Designing an antibody Fv against CsgH

The target was CsgH from Hyphomicrobiales, a chaperone associated with the formation of curli-like amyloid fibers. Its site lay almost entirely on β-strands, mixing charged residues (R29, R44, D77, E81) with hydrophobic ones (L31, V46, F51) and several serines, and it included the loop residue Y83.

Target sequence: MTCRIQAEPVAGYLRLQALARSDEDLQGRYLLSLNKHSATGTSRNVQSGSFALRPGQDEILSTVTLDGSAEGHYAADLTLEWYQGSTSCHSP

Starting Fv: VH: QVQLVQSGAEVKKPGASVKVSCKASGYTFTNRGMNWVRQAPGQGLEWMGNIYPKRGITNYNEKFKNRVTMTRDTSTSTVYMELSSLRSEDTAVYYCARQFLGSLGYWGQGTLVTVSS VL: DIVMTQSPDSLAVSLGERATINCKSSQSLTDSNDGKSELTWYQQKPGQPPKLLIYWADIRASGVPDRFSGSGSGTDFTLTISSLQAEDVAVYYCQNYQEFPLTFGGGTKVEIK

A model of the two together, with the target as the first chain:
Amino acid sequence: MTCRIQAEPVAGYLRLQALARSDEDLQGRYLLSLNKHSATGTSRNVQSGSFALRPGQDEILSTVTLDGSAEGHYAADLTLEWYQGSTSCHSP
Amino acid sequence: QVQLVQSGAEVKKPGASVKVSCKASGYTFTNRGMNWVRQAPGQGLEWMGNIYPKRGITNYNEKFKNRVTMTRDTSTSTVYMELSSLRSEDTAVYYCARQFLGSLGYWGQGTLVTVSS
Amino acid sequence: DIVMTQSPDSLAVSLGERATINCKSSQSLTDSNDGKSELTWYQQKPGQPPKLLIYWADIRASGVPDRFSGSGSGTDFTLTISSLQAEDVAVYYCQNYQEFPLTFGGGTKVEIK
């Protein structure tokens, strides 16, 4: 089980995608916690859900679009939980 | 086997605060979210919030957001729930409950908190 | 917030007979990623914490007898006890696990007739 958060500038926005991949069939839950800090204040976005992974496939668990000014001004944390364990990753 | 052992019953006056502990064993403490659920006498169940111990990420029910604080101590595998500005309607049994997939799979024994003048 | 509505509030069933408990949610509990129904069932006996019975609408938790089954999707869910036993006298709760806040139904008390 591996996870990552992919950040991509898209046409004046910053797109964040929570991704997971497994060598085996797994079912579980994720939590994506996003904090953005800017000159106008801070915001927090939390998303959660379940997932089902098949071997050899990257799965998009969640997609969040931020204003382009968020680049360099955010912290994202992804936690995955399945029957046998958990993992976490972050961005940047 | 997973065990969640909570601190003992408490009696409080209105306006005080209470801090309930939940000591976890039988699993890797940082791997699972811990939830707090309360039940007033003769009533149903009410989710108060949770904490993910690895990074201390919390999610609170808006009803309690200004009065509840959840923390953890990874060195003792213990989570805490503190509820401030207590009122008589806060009299309840408070449970810690560990997440297991799409469920609260494991529950502590409960802690009775009584708020009376 | 997702409102969970259980029916009936109580029911009395003869030993060995079928008990049926319904739960409705104010919004769909279908997860957009994998299509799972994020609906959970618990059993609670007096003086005890709740006990997990069913998660993802129809998956029995470890150690739960085969007479318990869950069904439904979207907004309508059912817990069935196919042959009621004396030890099944309890209050049963459904729960939204789709989004925060996690919310519970009001409970259904099951008694022996």
């Amino acid at each position: 089980m591996t996870c990552r958060i992919q950040a991509e500038p898209v046409a004046g926005y910053l797109r964040l995608q929570a991704l997971a991949r497994s060598d085996e069939d797994l079912q579980g839950r994720y939590l994506l916690s996003l904090n953005k800090h800017s000159a106008t204040g801070t915001s927090r976005n939390v998303q959660s859900g379940s997932f089902a992974l098949r071997p050899g496939q990257d799965e998009i668990l969640s997609t969040v679009t931020l204003d382009g000014s968020a680049e360099g001004h955010y912290a994202a944390d992804l936690t995955l939980e399945w029957y046998q364990g958990s993992t976490s990753c972050h961005s940047p | 086997q997973v065990q969640l052992v909570q601190s003992g019953a408490e009696v409080k006056k209105p306006g005080a605060s209470v801090k309930v502990s939940c000591k976890a064993s039988g699993y890797t403490f940082t791997n699972r979210g811990m939830n707090w659920v309360r039940q007033a006498p003769g009533q149903g169940l009410e989710w108060m919030g949770n904490i993910y111990p690895k990074r201390g990420i919390t999610n609170y029910n808006e009803k309690f957001k200004n009065r509840v604080t959840m923390t953890r101590d990874t060195s003792t595998s213990t989570v805490y729930m503190e509820l401030s500005s207590l009122r008589s309607e806060d009299t309840a049994v408070y449970y810690c409950a560990r997440q297991f997939l799409g469920s609260l799979g494991y529950w502590g024994q409960g802690t009775l908190v009584t708020v009376s003048s | 917030d997702i409102v969970m509505t259980q029916s009936p509030d109580s029911l009395a069933v003869s030993l060995g007979e079928r008990a049926t408990i319904n739960c409705k949610s104010s919004q769909s509990l279908t997860d957009s990623n994998d299509g799972k129904s994020e609906l959970t069932w618990y059993q609670q006996k007096p003086g005890q914490p709740p006990k997990l019975l069913i998660y993802w609408a129809d998956i029995r938790a470890s150690g739960v007898p085969d007479r318990f089954s869950g069904s439904g999707s979207g907004t309508d869910f059912t817990l069935t006890i196919s042959s009621l036993q004396a030890e099944d006298v309890a209050v049963y709760y459904c729960q939204n696990y789709q989004e925060f806040p996690l919310t519970f139904g009001g409970g259904t008390k099951v008694e022996i007739k």

Nothing was measured in the laboratory: all structures were computed, and each effect was judged from the modelled interface. Numbering runs sequentially along each chain, without an antibody numbering scheme. Each mutant was compared with the parent, meaning the best design up to that point.

1. Heavy-chain N59S + light-chain K36R was predicted to be very harmful. In the parent, heavy-chain N59 in CDR-H2 lay against target V46, and light-chain K36 in CDR-L1 hydrogen-bonded to target Q27. Serine shortened the first side chain, while arginine kept the charge of the second but enlarged its tip. The mutant could not be placed reliably on the target, and neither swap could be blamed alone.

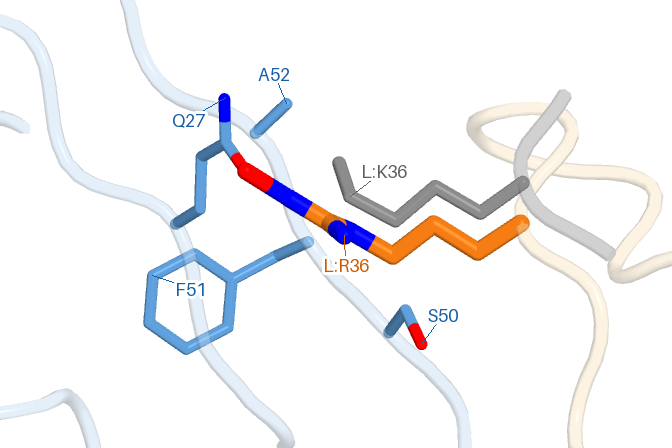
Light-chain K36R is shown near target Q27, S50, F51 and A52, with the old side chain gray, the new one orange and target residues blue. In every panel, a dashed line is a polar contact in that particular model; only those that persist from model to model count as bonds in the text.

2. Heavy-chain Q99I was also predicted to be very harmful. This CDR-H3 glutamine had donated a hydrogen bond to target E81, which isoleucine's side chain cannot do. No dependable complex emerged, suggesting that the target carboxylate needed a polar partner here.

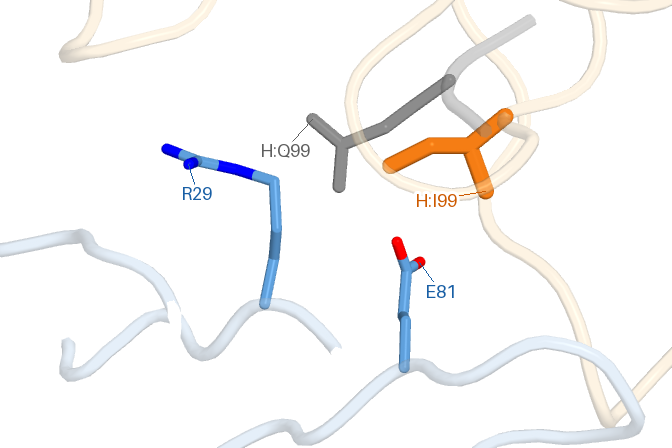
Heavy-chain Q99I is shown with target R29 and E81.

3. For heavy-chain R32K, the prediction was severe harm. The CDR-H1 arginine had formed a salt bridge with target E81 and hydrogen bonds to the backbone of target W82 and Y83. Lysine preserved the charge, yet the binding mode became uncertain. Arginine's broad guanidinium group probably spanned acceptors that a single amino group could not.

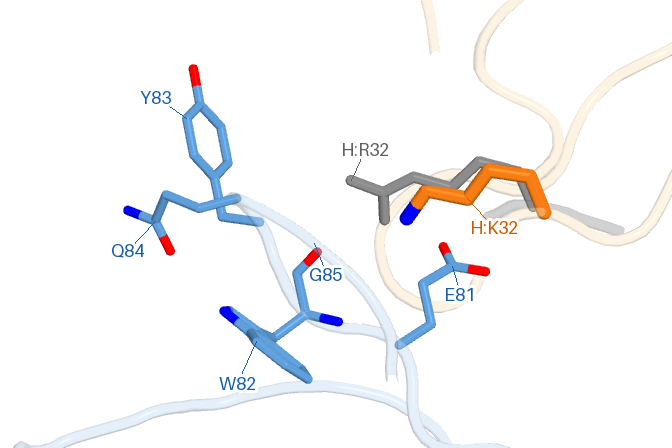
Heavy-chain R32K, laid onto the parent's pose, is shown with target E81 through G85.

4. Heavy-chain G33D was predicted to be strongly harmful. This CDR-H1 glycine had made no consistent contact with the target, and the mutant gave no trustworthy arrangement to inspect. Aspartate may have been too large for the space, or its charge unwelcome there.

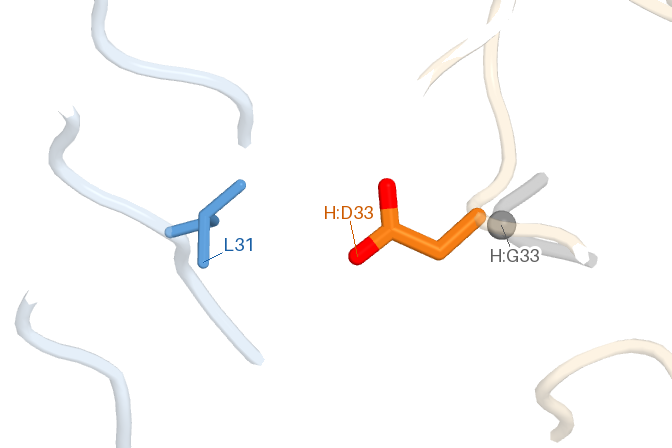
Heavy-chain G33D, laid onto the parent's pose, is shown with target L31.

5. Heavy-chain N31D was predicted to be helpful and became the parent. The CDR-H1 asparagine had rested against target S86 and hydrogen-bonded to it through the antibody backbone. Aspartate retained these contacts and added a side-chain hydrogen bond to the same serine. A carboxylate is a good acceptor for a hydroxyl, which may have contributed to the gain.

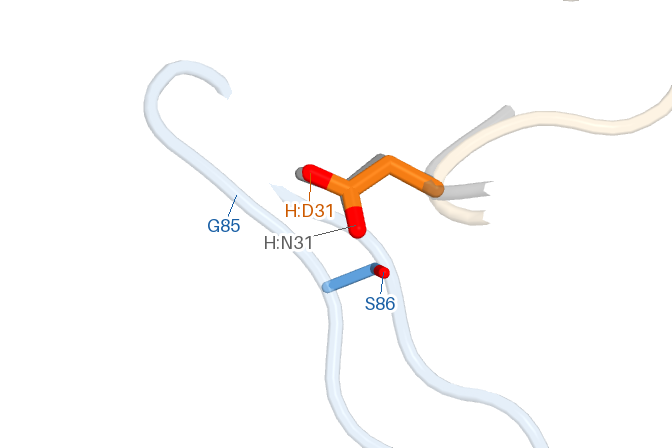
Heavy-chain N31D is shown with target G85 and S86.

6. Heavy-chain T58I, predicted to be helpful, was carried forward as well. Both threonine and isoleucine at this CDR-H2 position bonded to target R44 through their backbone. The unchanged contact did not explain the improvement.

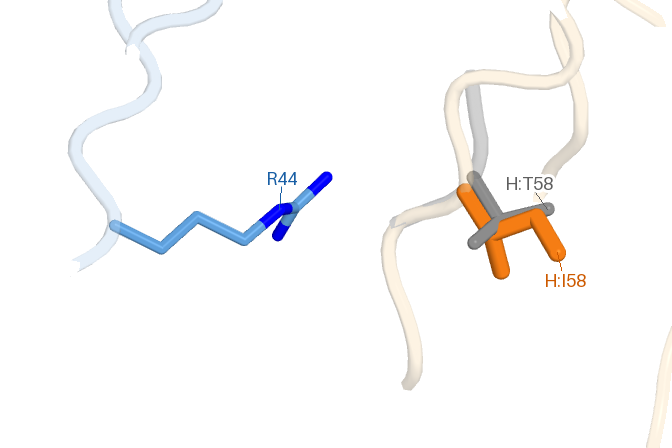
Heavy-chain T58I is shown with target R44.

7. Heavy-chain F100L was predicted to be harmless but brought no gain, so the parent stayed. Leucine in CDR-H3 leaned against target Y83 as phenylalanine had. Heavy-chain L101 now reached that tyrosine too, while heavy-chain D31 fitted less closely against target S86. An aromatic ring appeared unnecessary here.

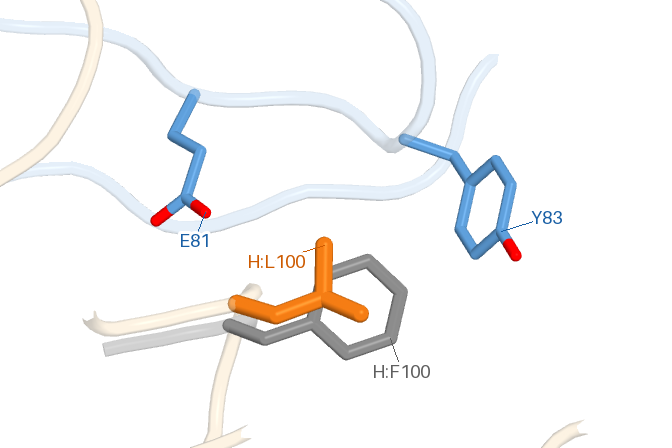
Heavy-chain F100L is shown with target E81 and Y83.

8. Light-chain K36I was predicted to do great harm. In this parent, the lysine hydrogen-bonded to target Q27 and the backbone of target F51. Isoleucine offered neither the reach nor the donor group, and the complex could no longer be modelled with confidence. Together with mutant 1, this suggested a preference for lysine, although the arginine swap had not been tested alone.

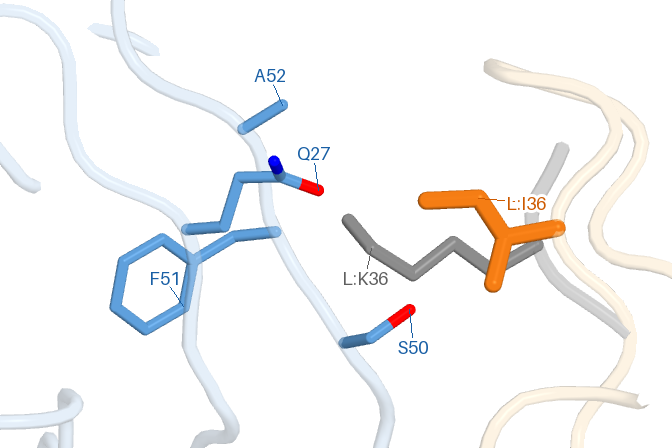
Light-chain K36I, laid onto the parent's pose, is shown with target Q27, S50, F51 and A52.

9. With heavy-chain I58L, the swap was predicted to be harmless, and the parent was retained. The backbone hydrogen bond to target R44 persisted. Since leucine matched isoleucine and isoleucine had surpassed threonine, hydrophobic character may have mattered more than branching, although neither side chain showed a target contact.

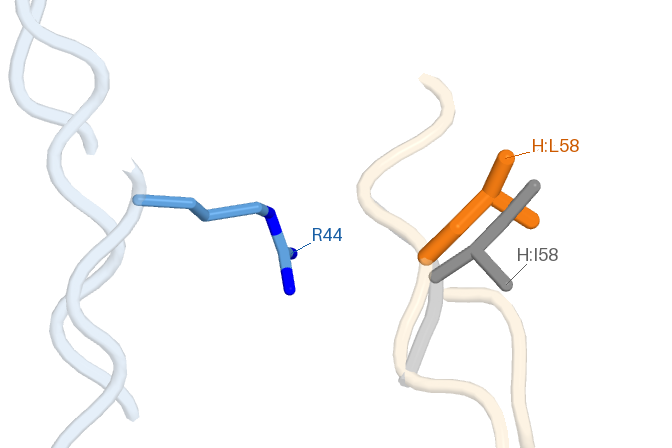
Heavy-chain I58L is shown with target R44.

10. Light-chain D34T was predicted to be helpful and supplied the next parent. The CDR-L1 aspartate had hydrogen-bonded to target S50 and the backbone of target F51. Threonine gave up those bonds but lay along target S50, F51 and now A52. Elsewhere, contact loosened between heavy-chain L101 and target E81, light-chain D31 and target G49, and light-chain N33 and target L61. A neutral, partly nonpolar side chain may have suited this strand because it avoided the cost of stripping water from a charge.

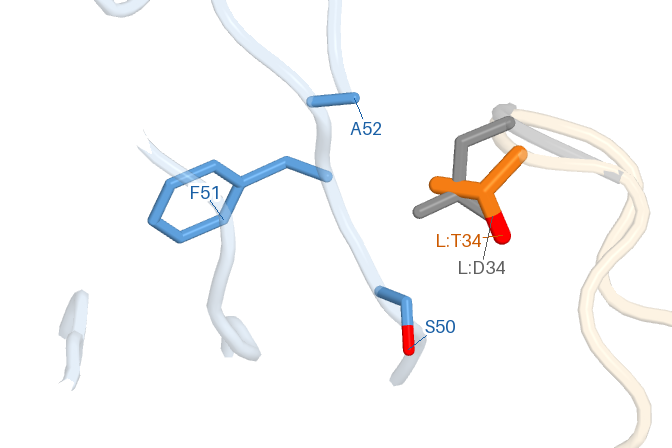
Light-chain D34T is shown with target S50, F51 and A52.

11. Heavy-chain R55L + L101F was predicted to be harmless overall and was not kept. In CDR-H2, leucine lost the arginine's salt bridge to target D77 but stayed against D77 and H90 and reached S88. In CDR-H3, phenylalanine met target G28, whereas leucine had touched target W82 and made a backbone hydrogen bond to E81. CDR-H1 adjusted too: heavy-chain R32 lost its salt bridge to target E81, heavy-chain G33 bonded to E81 through its backbone, and heavy-chain D31 and R32 gained contact with target G85. The lost salt bridges seemed dispensable in this setting, though one swap could have offset the other.

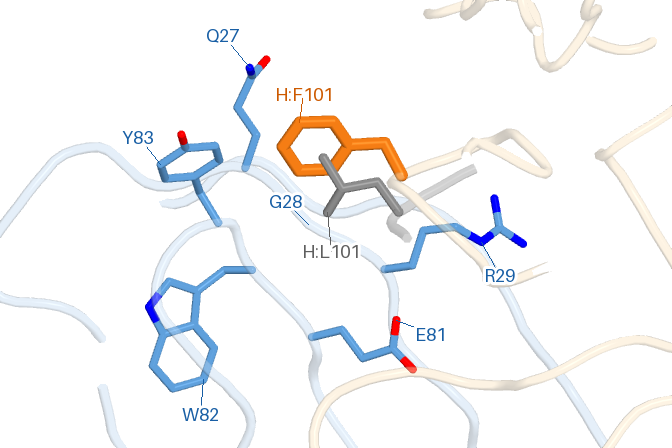
Heavy-chain L101F is shown with target Q27, G28, R29, E81, W82 and Y83.

12. Heavy-chain D31T was predicted to be harmless, leaving the parent in place. Threonine kept only the backbone hydrogen bond to target S86, while heavy-chain L101 regained contact with target E81. Aspartate's side-chain bond was therefore apparently not essential, and it may not have been the whole reason for the gain in mutant 5.

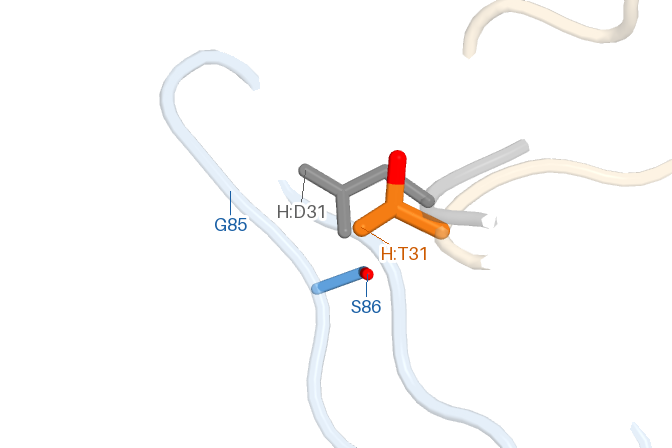
Heavy-chain D31T is shown with target G85 and S86.

13. Severe harm was predicted for light-chain E38L. The CDR-L1 glutamate had formed a salt bridge with target R29 and a hydrogen bond with target S50; leucine scarcely reached either. Light-chain K36 also lost its bond to target Q27, and added contacts from heavy-chain L101 and light-chain D31 did not compensate. The likely cause was the removal of the charged partner for target R29.

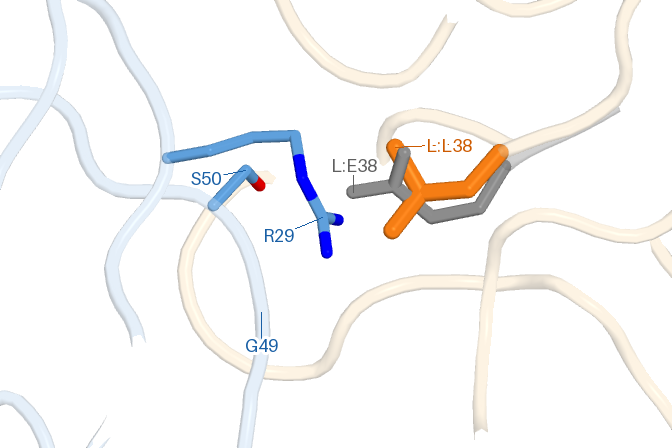
Light-chain E38L is shown with target R29, G49 and S50.

14. Heavy-chain L101A was predicted to be very harmful. Leucine had touched target W82 and bonded through its backbone to target E81, but alanine only grazed target R29. Heavy-chain F100 lost contact with target Y83, and heavy-chain R32 lost its salt bridge to target E81. Because mutant 11 had tolerated phenylalanine here despite losing the same bonds to E81, missing hydrophobic bulk was the more plausible explanation.

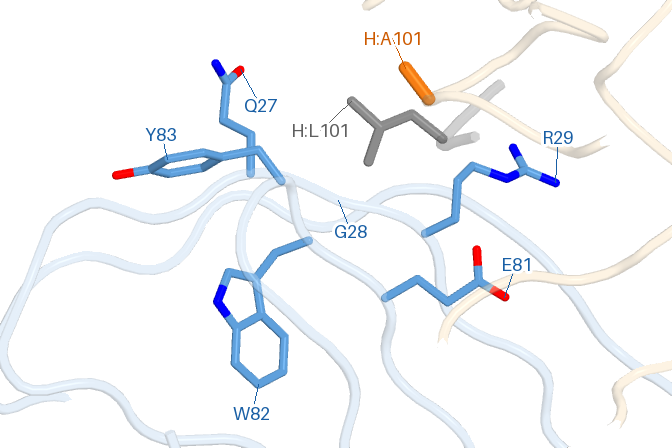
Heavy-chain L101A is shown with target Q27, G28, R29, E81, W82 and Y83.

15. Heavy-chain I57L, a swap predicted to be harmless, was not adopted. The CDR-H2 isoleucine had touched target S33 and D77, and leucine kept only D77. The contact with target S33 seemed to contribute little.

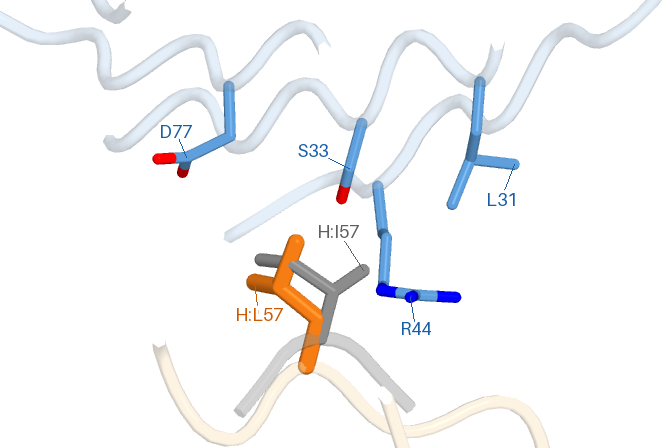
Heavy-chain I57L is shown with target L31, S33, R44 and D77.

16. Heavy-chain N59D was likewise predicted to be harmless, and the parent remained. By now the asparagine hydrogen-bonded to target R44, and aspartate turned this into a salt bridge. Nearby, heavy-chain Y52 gained contact with target T79, while light-chain F100 lost target V46. The charge pair gave no net benefit, perhaps because its attraction was offset by desolvation or by the shifted neighbors.

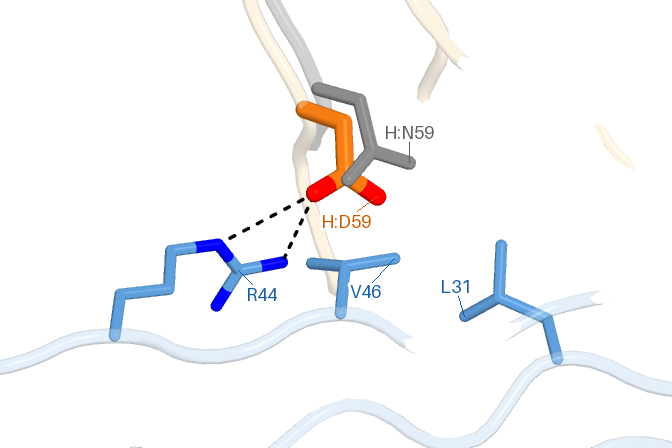
Heavy-chain N59D is shown with target L31, R44 and V46.

17. Heavy-chain G33A + F100L was predicted to be helpful and became the parent. Unlike glycine in the previous parent, alanine made a backbone hydrogen bond to target E81, while leucine only brushed target Y83. Heavy-chain Y52 reached target T79 and heavy-chain K54 bonded to target S86, although heavy-chain D31 lost its backbone bond to that serine. F100L alone had changed little in an earlier parent, which pointed toward G33A without isolating it. A methyl group may have steadied CDR-H1 where aspartate had not been tolerated.

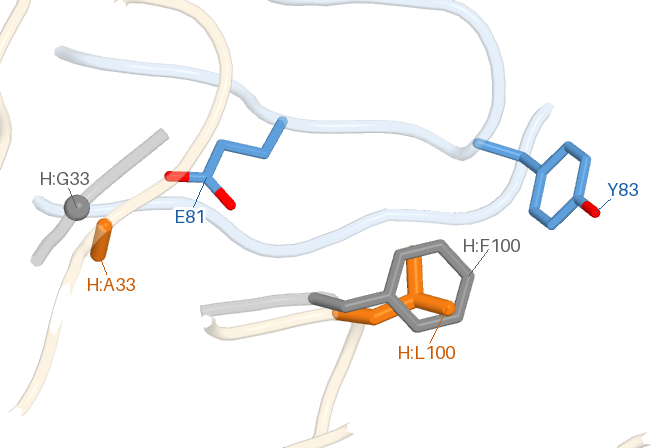
Heavy-chain G33A + F100L is shown with target E81 and Y83.

Mutant 17 was the best design overall, with a confidently modelled interface predicted to be far better than the starting one. It carried heavy-chain N31D + G33A + T58I + F100L and light-chain D34T.

Final Fv: VH: QVQLVQSGAEVKKPGASVKVSCKASGYTFTDRAMNWVRQAPGQGLEWMGNIYPKRGIINYNEKFKNRVTMTRDTSTSTVYMELSSLRSEDTAVYYCARQLLGSLGYWGQGTLVTVSS VL: DIVMTQSPDSLAVSLGERATINCKSSQSLTDSNTGKSELTWYQQKPGQPPKLLIYWADIRASGVPDRFSGSGSGTDFTLTISSLQAEDVAVYYCQNYQEFPLTFGGGTKVEIK

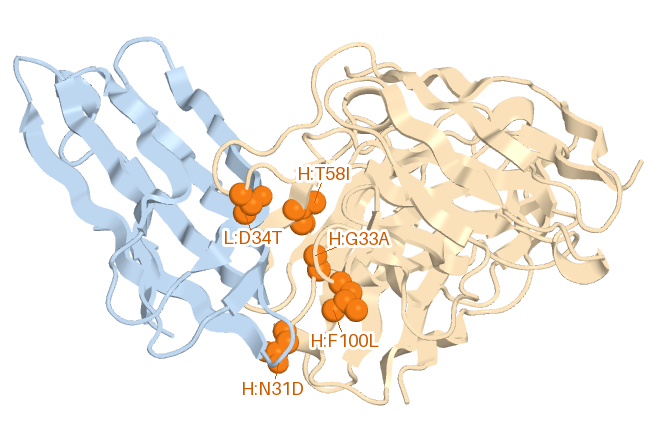
The final complex is shown with the target pale blue, the binder pale orange and side chains that differ from the start as orange spheres.

Against CsgH, the predictions favored polar partners for target E81 and R29. On the E81 side, these were heavy-chain Q99 and the backbone of heavy-chain A33, with heavy-chain R32 bonding to the adjacent W82 and Y83 backbone. On the R29 side, the key partner was the carboxylate of light-chain E38. Heavy-chain position 101 called for a large hydrophobic residue, and light-chain position 36 was best left as lysine, although it made no steady contact in the final model.

The predictions also favored threonine at light-chain 34 along target S50 to A52, aspartate or threonine at heavy-chain 31 beside target S86, and isoleucine or leucine at heavy-chain 58. Heavy-chain 57, 59 and 100 tolerated conservative swaps. The changes to avoid were nonpolar replacements for heavy-chain Q99 or light-chain K36 and E38, lysine for heavy-chain R32, aspartate at heavy-chain 33, and shrinking heavy-chain L101 to alanine.